Target, a Burkholderiales (S)-ureidoglycine aminohydrolase cupin domain-containing protein: MSKLIRIETQDLSRAKSGKPSRPISGNTTYLTLESFTASNDQLSSGVWEATAGSFRSNCAGYVEFCHILEGRCRVVDPDGTSHSFAAGDSFVLPEGFTGHWEVDERVKKVFFIAQTNSSGA

Starting design, an 84-residue minibinder: HHHHGHDVEEEIEELSEELIEELVEALKEIVAALRKAGQATEEAIMKAFLRRARRLAHVRFGDFNSYLPSIMERAIARYKAETQ

Predicted structure:
Amino acid sequence: MSKLIRIETQDLSRAKSGKPSRPISGNTTYLTLESFTASNDQLSSGVWEATAGSFRSNCAGYVEFCHILEGRCRVVDPDGTSHSFAAGDSFVLPEGFTGHWEVDERVKKVFFIAQTNSSGA
Amino acid sequence: HHHHGHDVEEEIEELSEELIEELVEALKEIVAALRKAGQATEEAIMKAFLRRARRLAHVRFGDFNSYLPSIMERAIARYKAETQ
């Protein structure tokens, strides 16, 4: 029988460090801790932190749900429309989203990612 | 900026090498699992590998789509050298 899975959001001692592959400004670094993976890597969930800075997004081949726990950021659409988020806010990056993030102070989010069944172009 | 021109390339290469190592091990796992299930076609292997590669790359880099095909090719080549 499957049991519920708690998303660890506080103890990041086992998180993996990273950095954006396409930074815009600042020296953003990431911490990511996955708590859940399923369906042969199609589904994953966990917590992510990013330090202040800005960087591009390209959600080719996946959809991402985001819920902000701490900090402040903006996510900017490809047409330049800016959307502000802070603790308690949720949003979805749809498949193919090519906007960017602007992180004003260290942001922490819970994420859920679903890879699409299309070839993932 | 003040480093000689290879410091950034060395850092990117080191990060990519860690990812490639993870991908080689993942490919070994995927091939073994699909063989045990009687489903180890090239198409099935590559589909599973792409999903794993996206997840692992996303953990380290977020958006990695422009580099992922070349990193996967390098991992496949290394896998073949290690298992043949």

The binder lays helix 2 across the target's strands, where it meets acidic Glu34 and Asp41, basic Lys16, and Tyr62, Ile113 and Gln115. The binder loop that follows reaches target Ser21, Arg22 and Asn58. All structures and binding effects here are computed, and none has been measured. Each step is compared with the working design, the best variant up to that point.

## Step 1: Four mutations in helix 2

The predicted verdict on Arg51Leu, Arg55Thr, His58Val and Phe61Thr together is strongly detrimental. Thr55 gives up arginine's salt bridges to target Glu34 and Asp41, Val58 no longer reaches target Ile113, and the binder shifts on the surface. The lost charge pairs are a plausible cause, but no mutation is isolated. The start remains the working design.

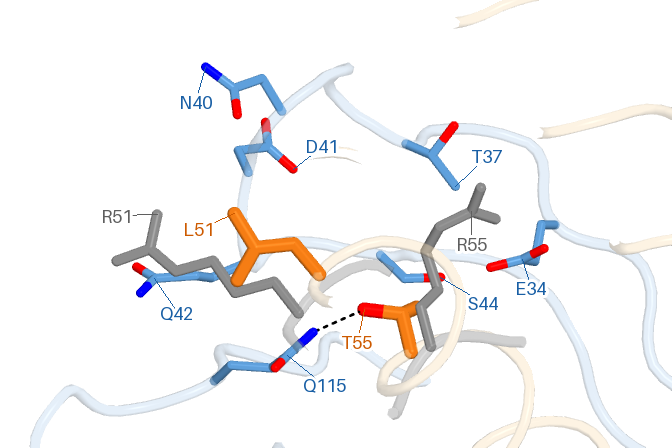
Arg55Thr and Arg51Leu near target Glu34, Asp41 and Gln115, with old side chains gray, new ones orange and target residues blue. Each close-up shows one of several predicted models, with close polar atoms joined by dashes; the text goes by what most predictions agree on, which may be fewer bonds.

## Step 2: Arg55Lys

With Arg55Lys, the binder is expected to bind less readily. Lysine keeps both salt bridges but loses contact with target Thr37 and Ser44. This suggests that charge is only part of the job, and that arginine's broad guanidinium group also supplies useful packing.

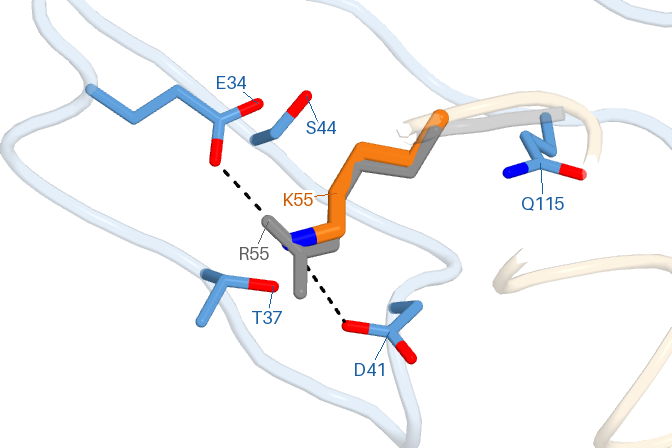
Arg55Lys beside target Glu34, Thr37, Asp41 and Ser44.

## Step 3: Arg54Asn

Following Arg54Asn, binding is predicted to be tighter. Where arginine rests against target Gln115, the shorter asparagine forms a hydrogen bond with it. That pairing of amides may explain the gain, although contacts also change elsewhere. Asn54 enters the working design.

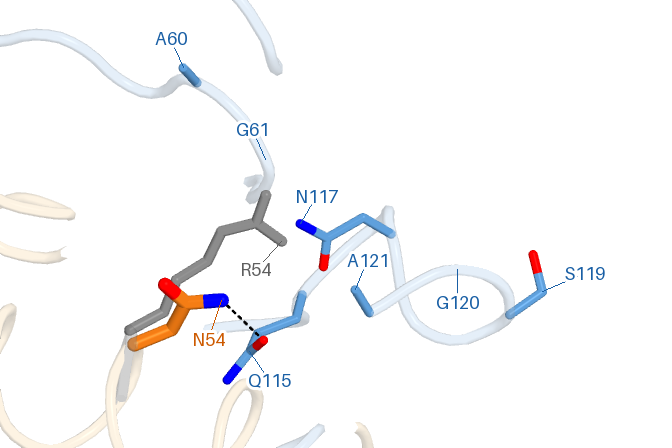
Arg54Asn with target Ala60, Gly61 and Gln115.

## Step 4: Lys47Arg

The model says Lys47Arg weakens the interface. Lysine only grazes target Ser118, Ser119 and Gly120, and arginine finds no lasting partner. The cost may be indirect, since binder Arg51 and Asn65 each lose a hydrogen bond to the target.

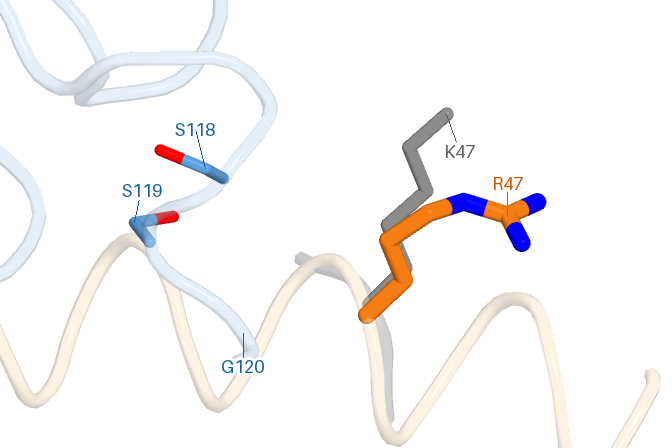
Lys47Arg near target Ser118, Ser119 and Gly120.

## Step 5: His58Tyr

His58Tyr comes out as inconsequential for predicted binding. Tyrosine keeps histidine's hydrogen bond to target Glu64, adds one to target Lys109 and reaches target Phe111. Binder Val59 loses its backbone hydrogen bond to target Thr32, perhaps offsetting those gains. The working design keeps His58.

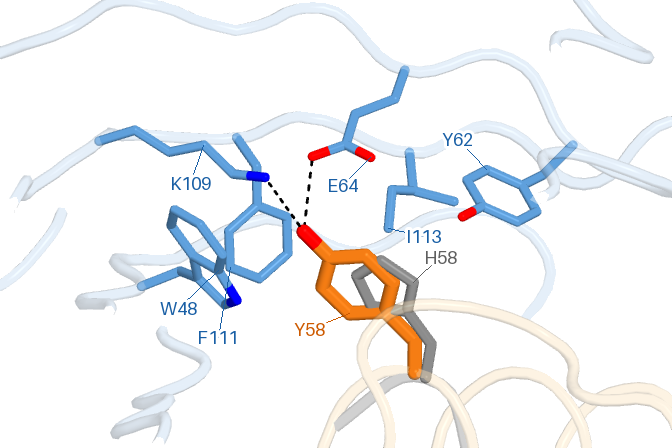
His58Tyr among target Tyr62, Glu64, Lys109, Phe111 and Ile113.

## Step 6: Positions 47, 51, 60 and 61

Carrying Lys47Glu, Arg51Ser, Arg60Met and Phe61Leu, the binder is predicted to bind far less readily. The two arginines' hydrogen bonds to the target backbone at Ser39 and Ser17 disappear, as does the packing of binder Phe61 against target Ser21. Glu47 has no stable partner. The loss cannot be assigned to any one mutation.

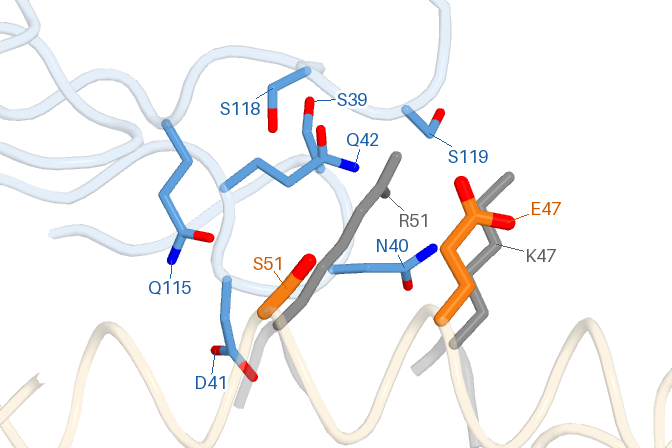
Arg51Ser and Lys47Glu near target Ser39, Asp41, Gln115 and Ser118.

## Step 7: Positions 12, 59, 61 and 63

After Ile12Leu, Val59Asn, Phe61Met and Asp63Tyr, modelled binding is much weaker. Leu12 and Met61 still touch target Ser21. Asn59 gains a hydrogen bond to target Glu34 but leaves target Lys16, while Tyr63 trades a salt bridge with target Arg22 for broader packing. The new contacts apparently fail to compensate, though the four effects cannot be separated.

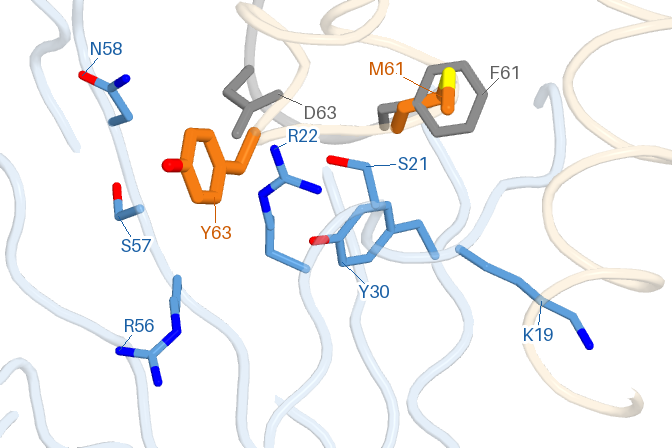
Asp63Tyr and Phe61Met with target Ser21, Arg22, Arg56 and Asn58.

## Step 8: Phe61Ile

Phe61Ile weakens the computed interface. Isoleucine still touches target Ser21 and adds backbone hydrogen bonds to it, but binder Ile12 and Leu15 lose their contacts with target Ser21 and Gly18, respectively. The aromatic ring may help hold helix 1 against the target.

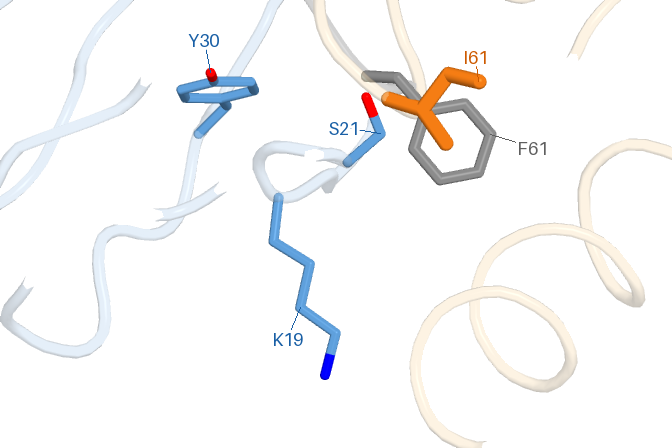
Phe61Ile beside target Lys19, Ser21 and Tyr30.

## Step 9: Phe61Leu

The prediction for Phe61Leu is detrimental. Packing against target Ser21 gives way to backbone hydrogen bonds, and binder Leu15 again loses target Gly18. Both aliphatic replacements fall short, so phenylalanine's size or flat shape probably matters beyond its hydrophobicity.

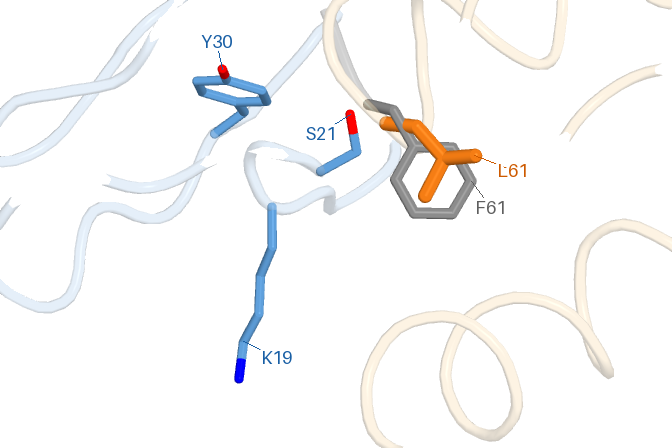
Phe61Leu beside target Lys19, Ser21 and Tyr30.

## Step 10: Positions 51, 54, 58 and 60

With Arg51Leu, Asn54Arg, His58Tyr and Arg60Tyr, the binder is expected to bind more readily. Leu51 loses a hydrogen bond to target Ser39 but lies against target Asn40, Gln42 and Gln115. Arg54 bonds to the target backbone at Gly120, and Tyr58 bonds to target Lys109 as well as Glu64. Tyr60 keeps the contact with target Lys16 without placing a positive charge beside it. The gain belongs to the set, and all four enter the working design.

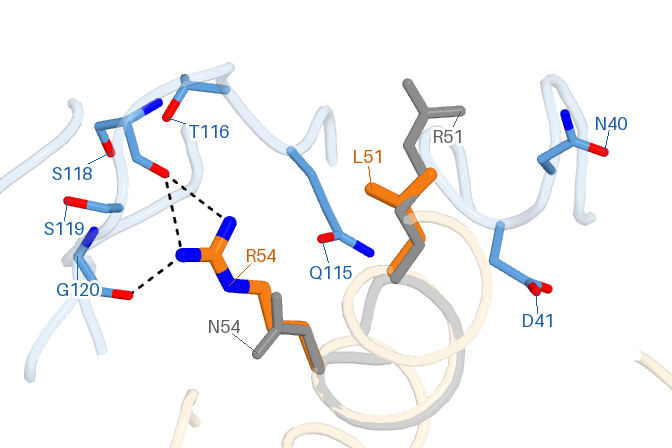
Arg51Leu and Asn54Arg near target Asn40, Gln115 and Gly120.

## Step 11: Arg54Leu

Following Arg54Leu, binding is predicted to loosen. Leucine still rests on target Gln115 but cannot make the hydrogen bond to target Gly120. Together with the asparagine result, this suggests that position 54 benefits from a side chain that forms a hydrogen bond.

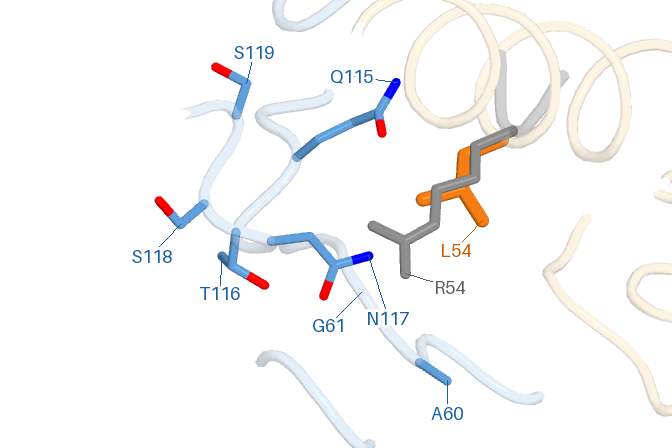
Arg54Leu with target Gly61, Gln115 and Ser118.

## Step 12: Tyr60Arg

The model says Tyr60Arg leaves the interface about as strong as before. Both residues touch target Lys16 and pair with the backbone of target Lys19. Arginine brings back the like charge but adds a hydrogen bond to the backbone of target Ser17, and the two effects may cancel. Tyr60 stays.

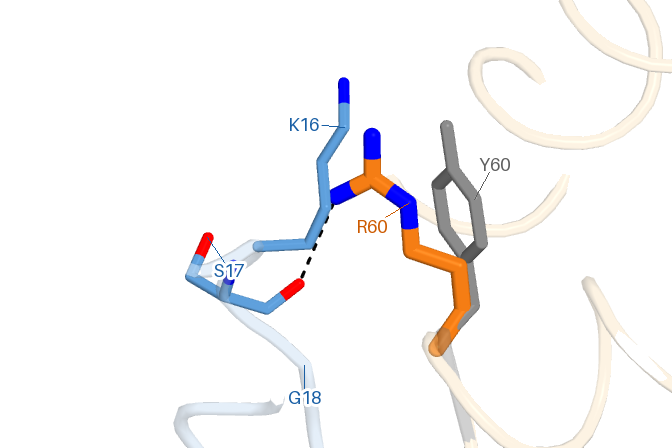
Tyr60Arg beside target Lys16, Ser17 and Gly18.

## Step 13: Tyr67Arg

The computed verdict on Tyr67Arg is neutral. Neither side chain holds a consistent contact with the target from this helix 3 position, which fits the lack of effect. Tyr67 stays.

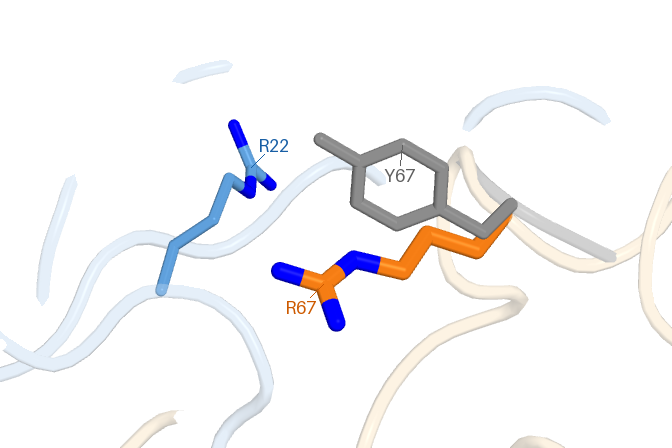
Tyr67Arg with target Arg22.

## Step 14: Asp63Ile

With Asp63Ile, the binder is predicted to bind far less readily. Aspartate bonds to the backbone of target Asn58 and touches target Tyr62, whereas isoleucine simply leans on target Ser57 and Asn58. A branched hydrocarbon cannot accept a hydrogen bond, which probably makes it a poor match for this polar spot.

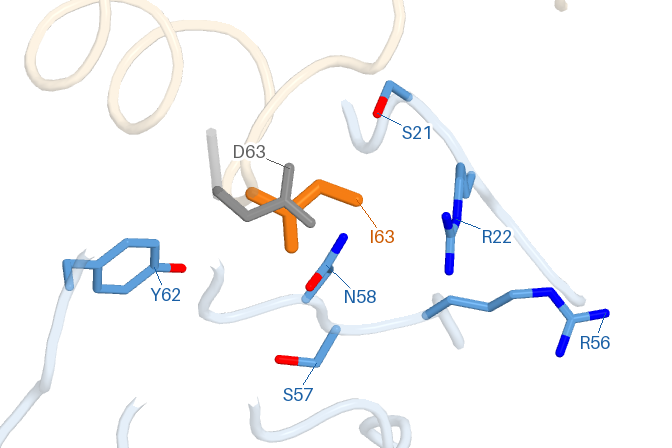
Asp63Ile among target Ser57, Asn58 and Tyr62.

## Step 15: Arg55Phe

After Arg55Phe, the expected binding is weaker. The ring touches target Glu34, Asp41, Ser44 and Phe111, but both salt bridges are gone. Bulk without charge seems insufficient next to two carboxylates.

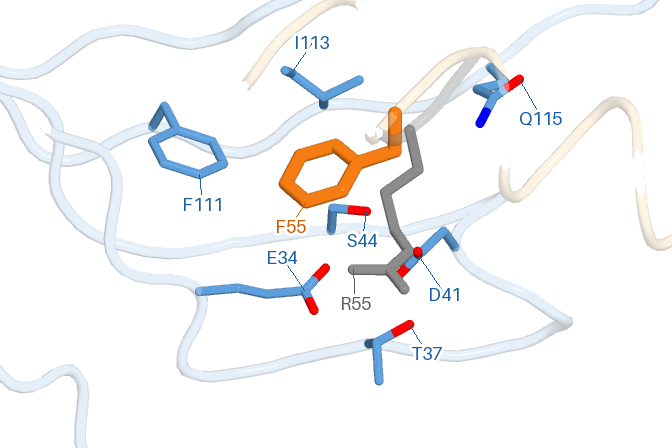
Arg55Phe near target Glu34, Asp41, Ser44 and Phe111.

## Step 16: Pro69Arg

Pro69Arg leaves the modelled interface intact. Neither proline nor arginine engages the target in a lasting way, so this helix 3 position appears to contribute little. Pro69 stays.

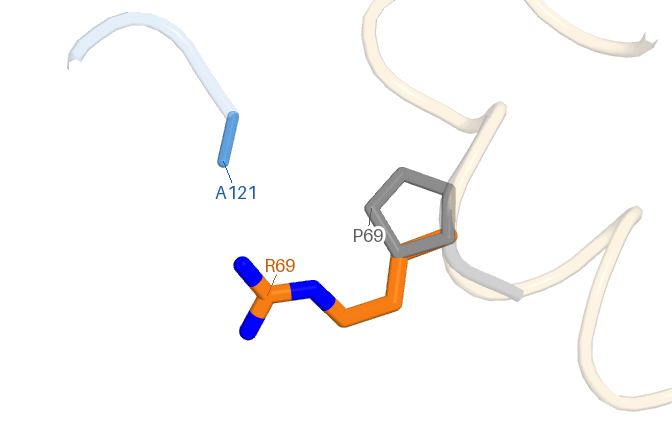
Pro69Arg with target Ala121.

## Step 17: Arg55Ser

Arg55Ser is predicted to be detrimental. Serine makes a hydrogen bond to target Glu34 but loses the salt bridges and the packing against target Thr37, Asp41 and Ser44. Being short and neutral, it likely cannot serve both acids.

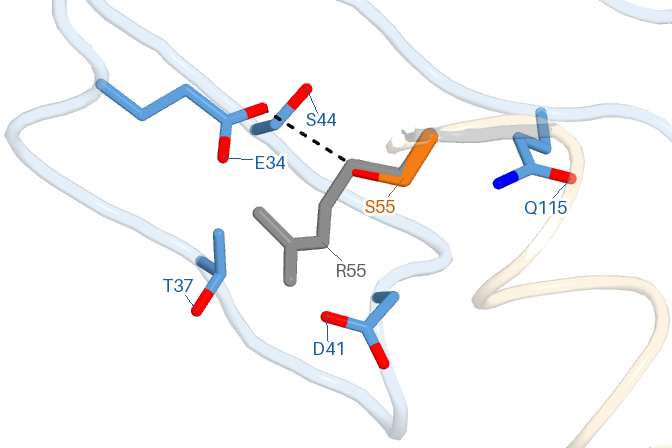
Arg55Ser beside target Glu34, Thr37, Asp41 and Ser44.

## Step 18: Arg55His

Carrying Arg55His, the binder is expected to bind much less readily. Histidine, mostly uncharged at neutral pH, replaces the salt bridges to target Glu34 and Asp41 with hydrogen bonds and misses target Thr37 and Ser44. The contacts do not explain why it fares worse than serine.

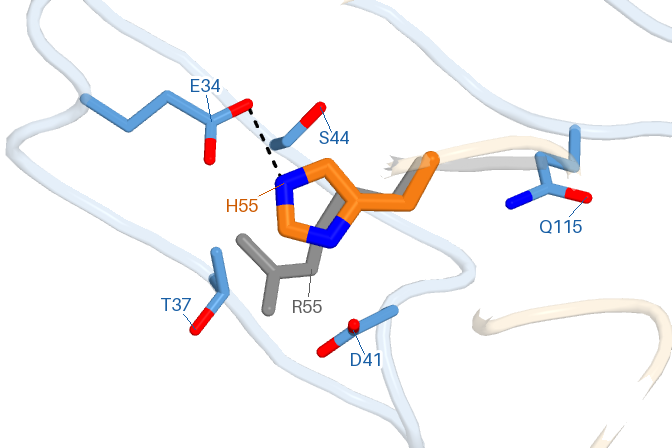
Arg55His beside target Glu34, Thr37, Asp41 and Ser44.

## Step 19: Phe64Asp

Following Phe64Asp, binding is predicted to tighten. Phenylalanine lies against target Gly61, Tyr62 and Gln115, but aspartate faces a different patch, forming a salt bridge with target Arg22 and a hydrogen bond with target Ser21. The loop appears to settle differently, with binder Asp63 now paired with target Lys109, so the gain may reflect both charge matching and rearrangement. Asp64 enters the working design.

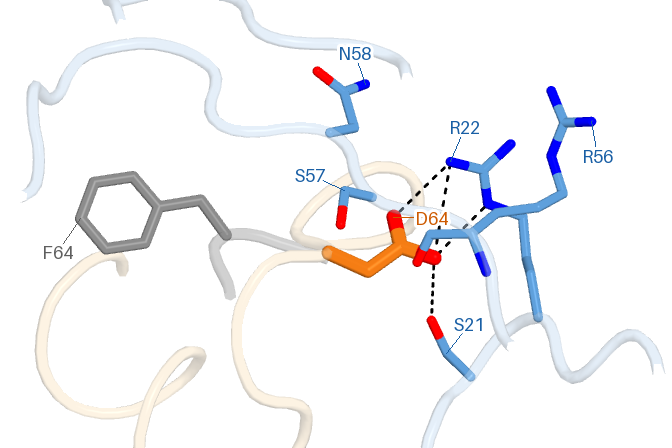
Phe64Asp near target Ser21, Arg22, Arg56 and Ser57, with the old binder laid onto the new pose.

## The resulting design

The best design overall differs from the start by Arg51Leu, His58Tyr, Arg60Tyr and Phe64Asp. It is predicted to bind far better than the start, and its interface is modelled with confidence.

Final sequence: HHHHGHDVEEEIEELSEELIEELVEALKEIVAALRKAGQATEEAIMKAFLLRARRLAYVYFGDDNSYLPSIMERAIARYKAETQ

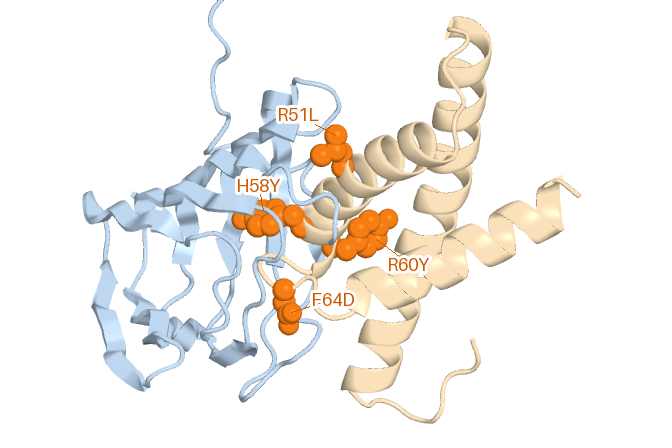
The final complex, with the target pale blue, the binder pale orange and side chains that differ from the start as orange spheres.

## What this target wants

On helix 2, the predictions favor arginine at binder position 55, where it pairs with target Glu34 and Asp41 while touching target Thr37 and Ser44. Position 54 suits a polar side chain that can form a hydrogen bond near target Gln115, and position 61 suits phenylalanine. Binder Leu51, Tyr58 and Tyr60 are favored as a set with Arg54, although single swaps at 58 and 60 change little.

In the binder loop, the predictions favor aspartates at 63 and 64, facing target Lys109 and Arg22. Binder positions 67 and 69 tolerate arginine without benefit. The predictions argue against replacing Arg55, even with lysine, against arginine at 47, and against aliphatic side chains at 54, 61 or 63.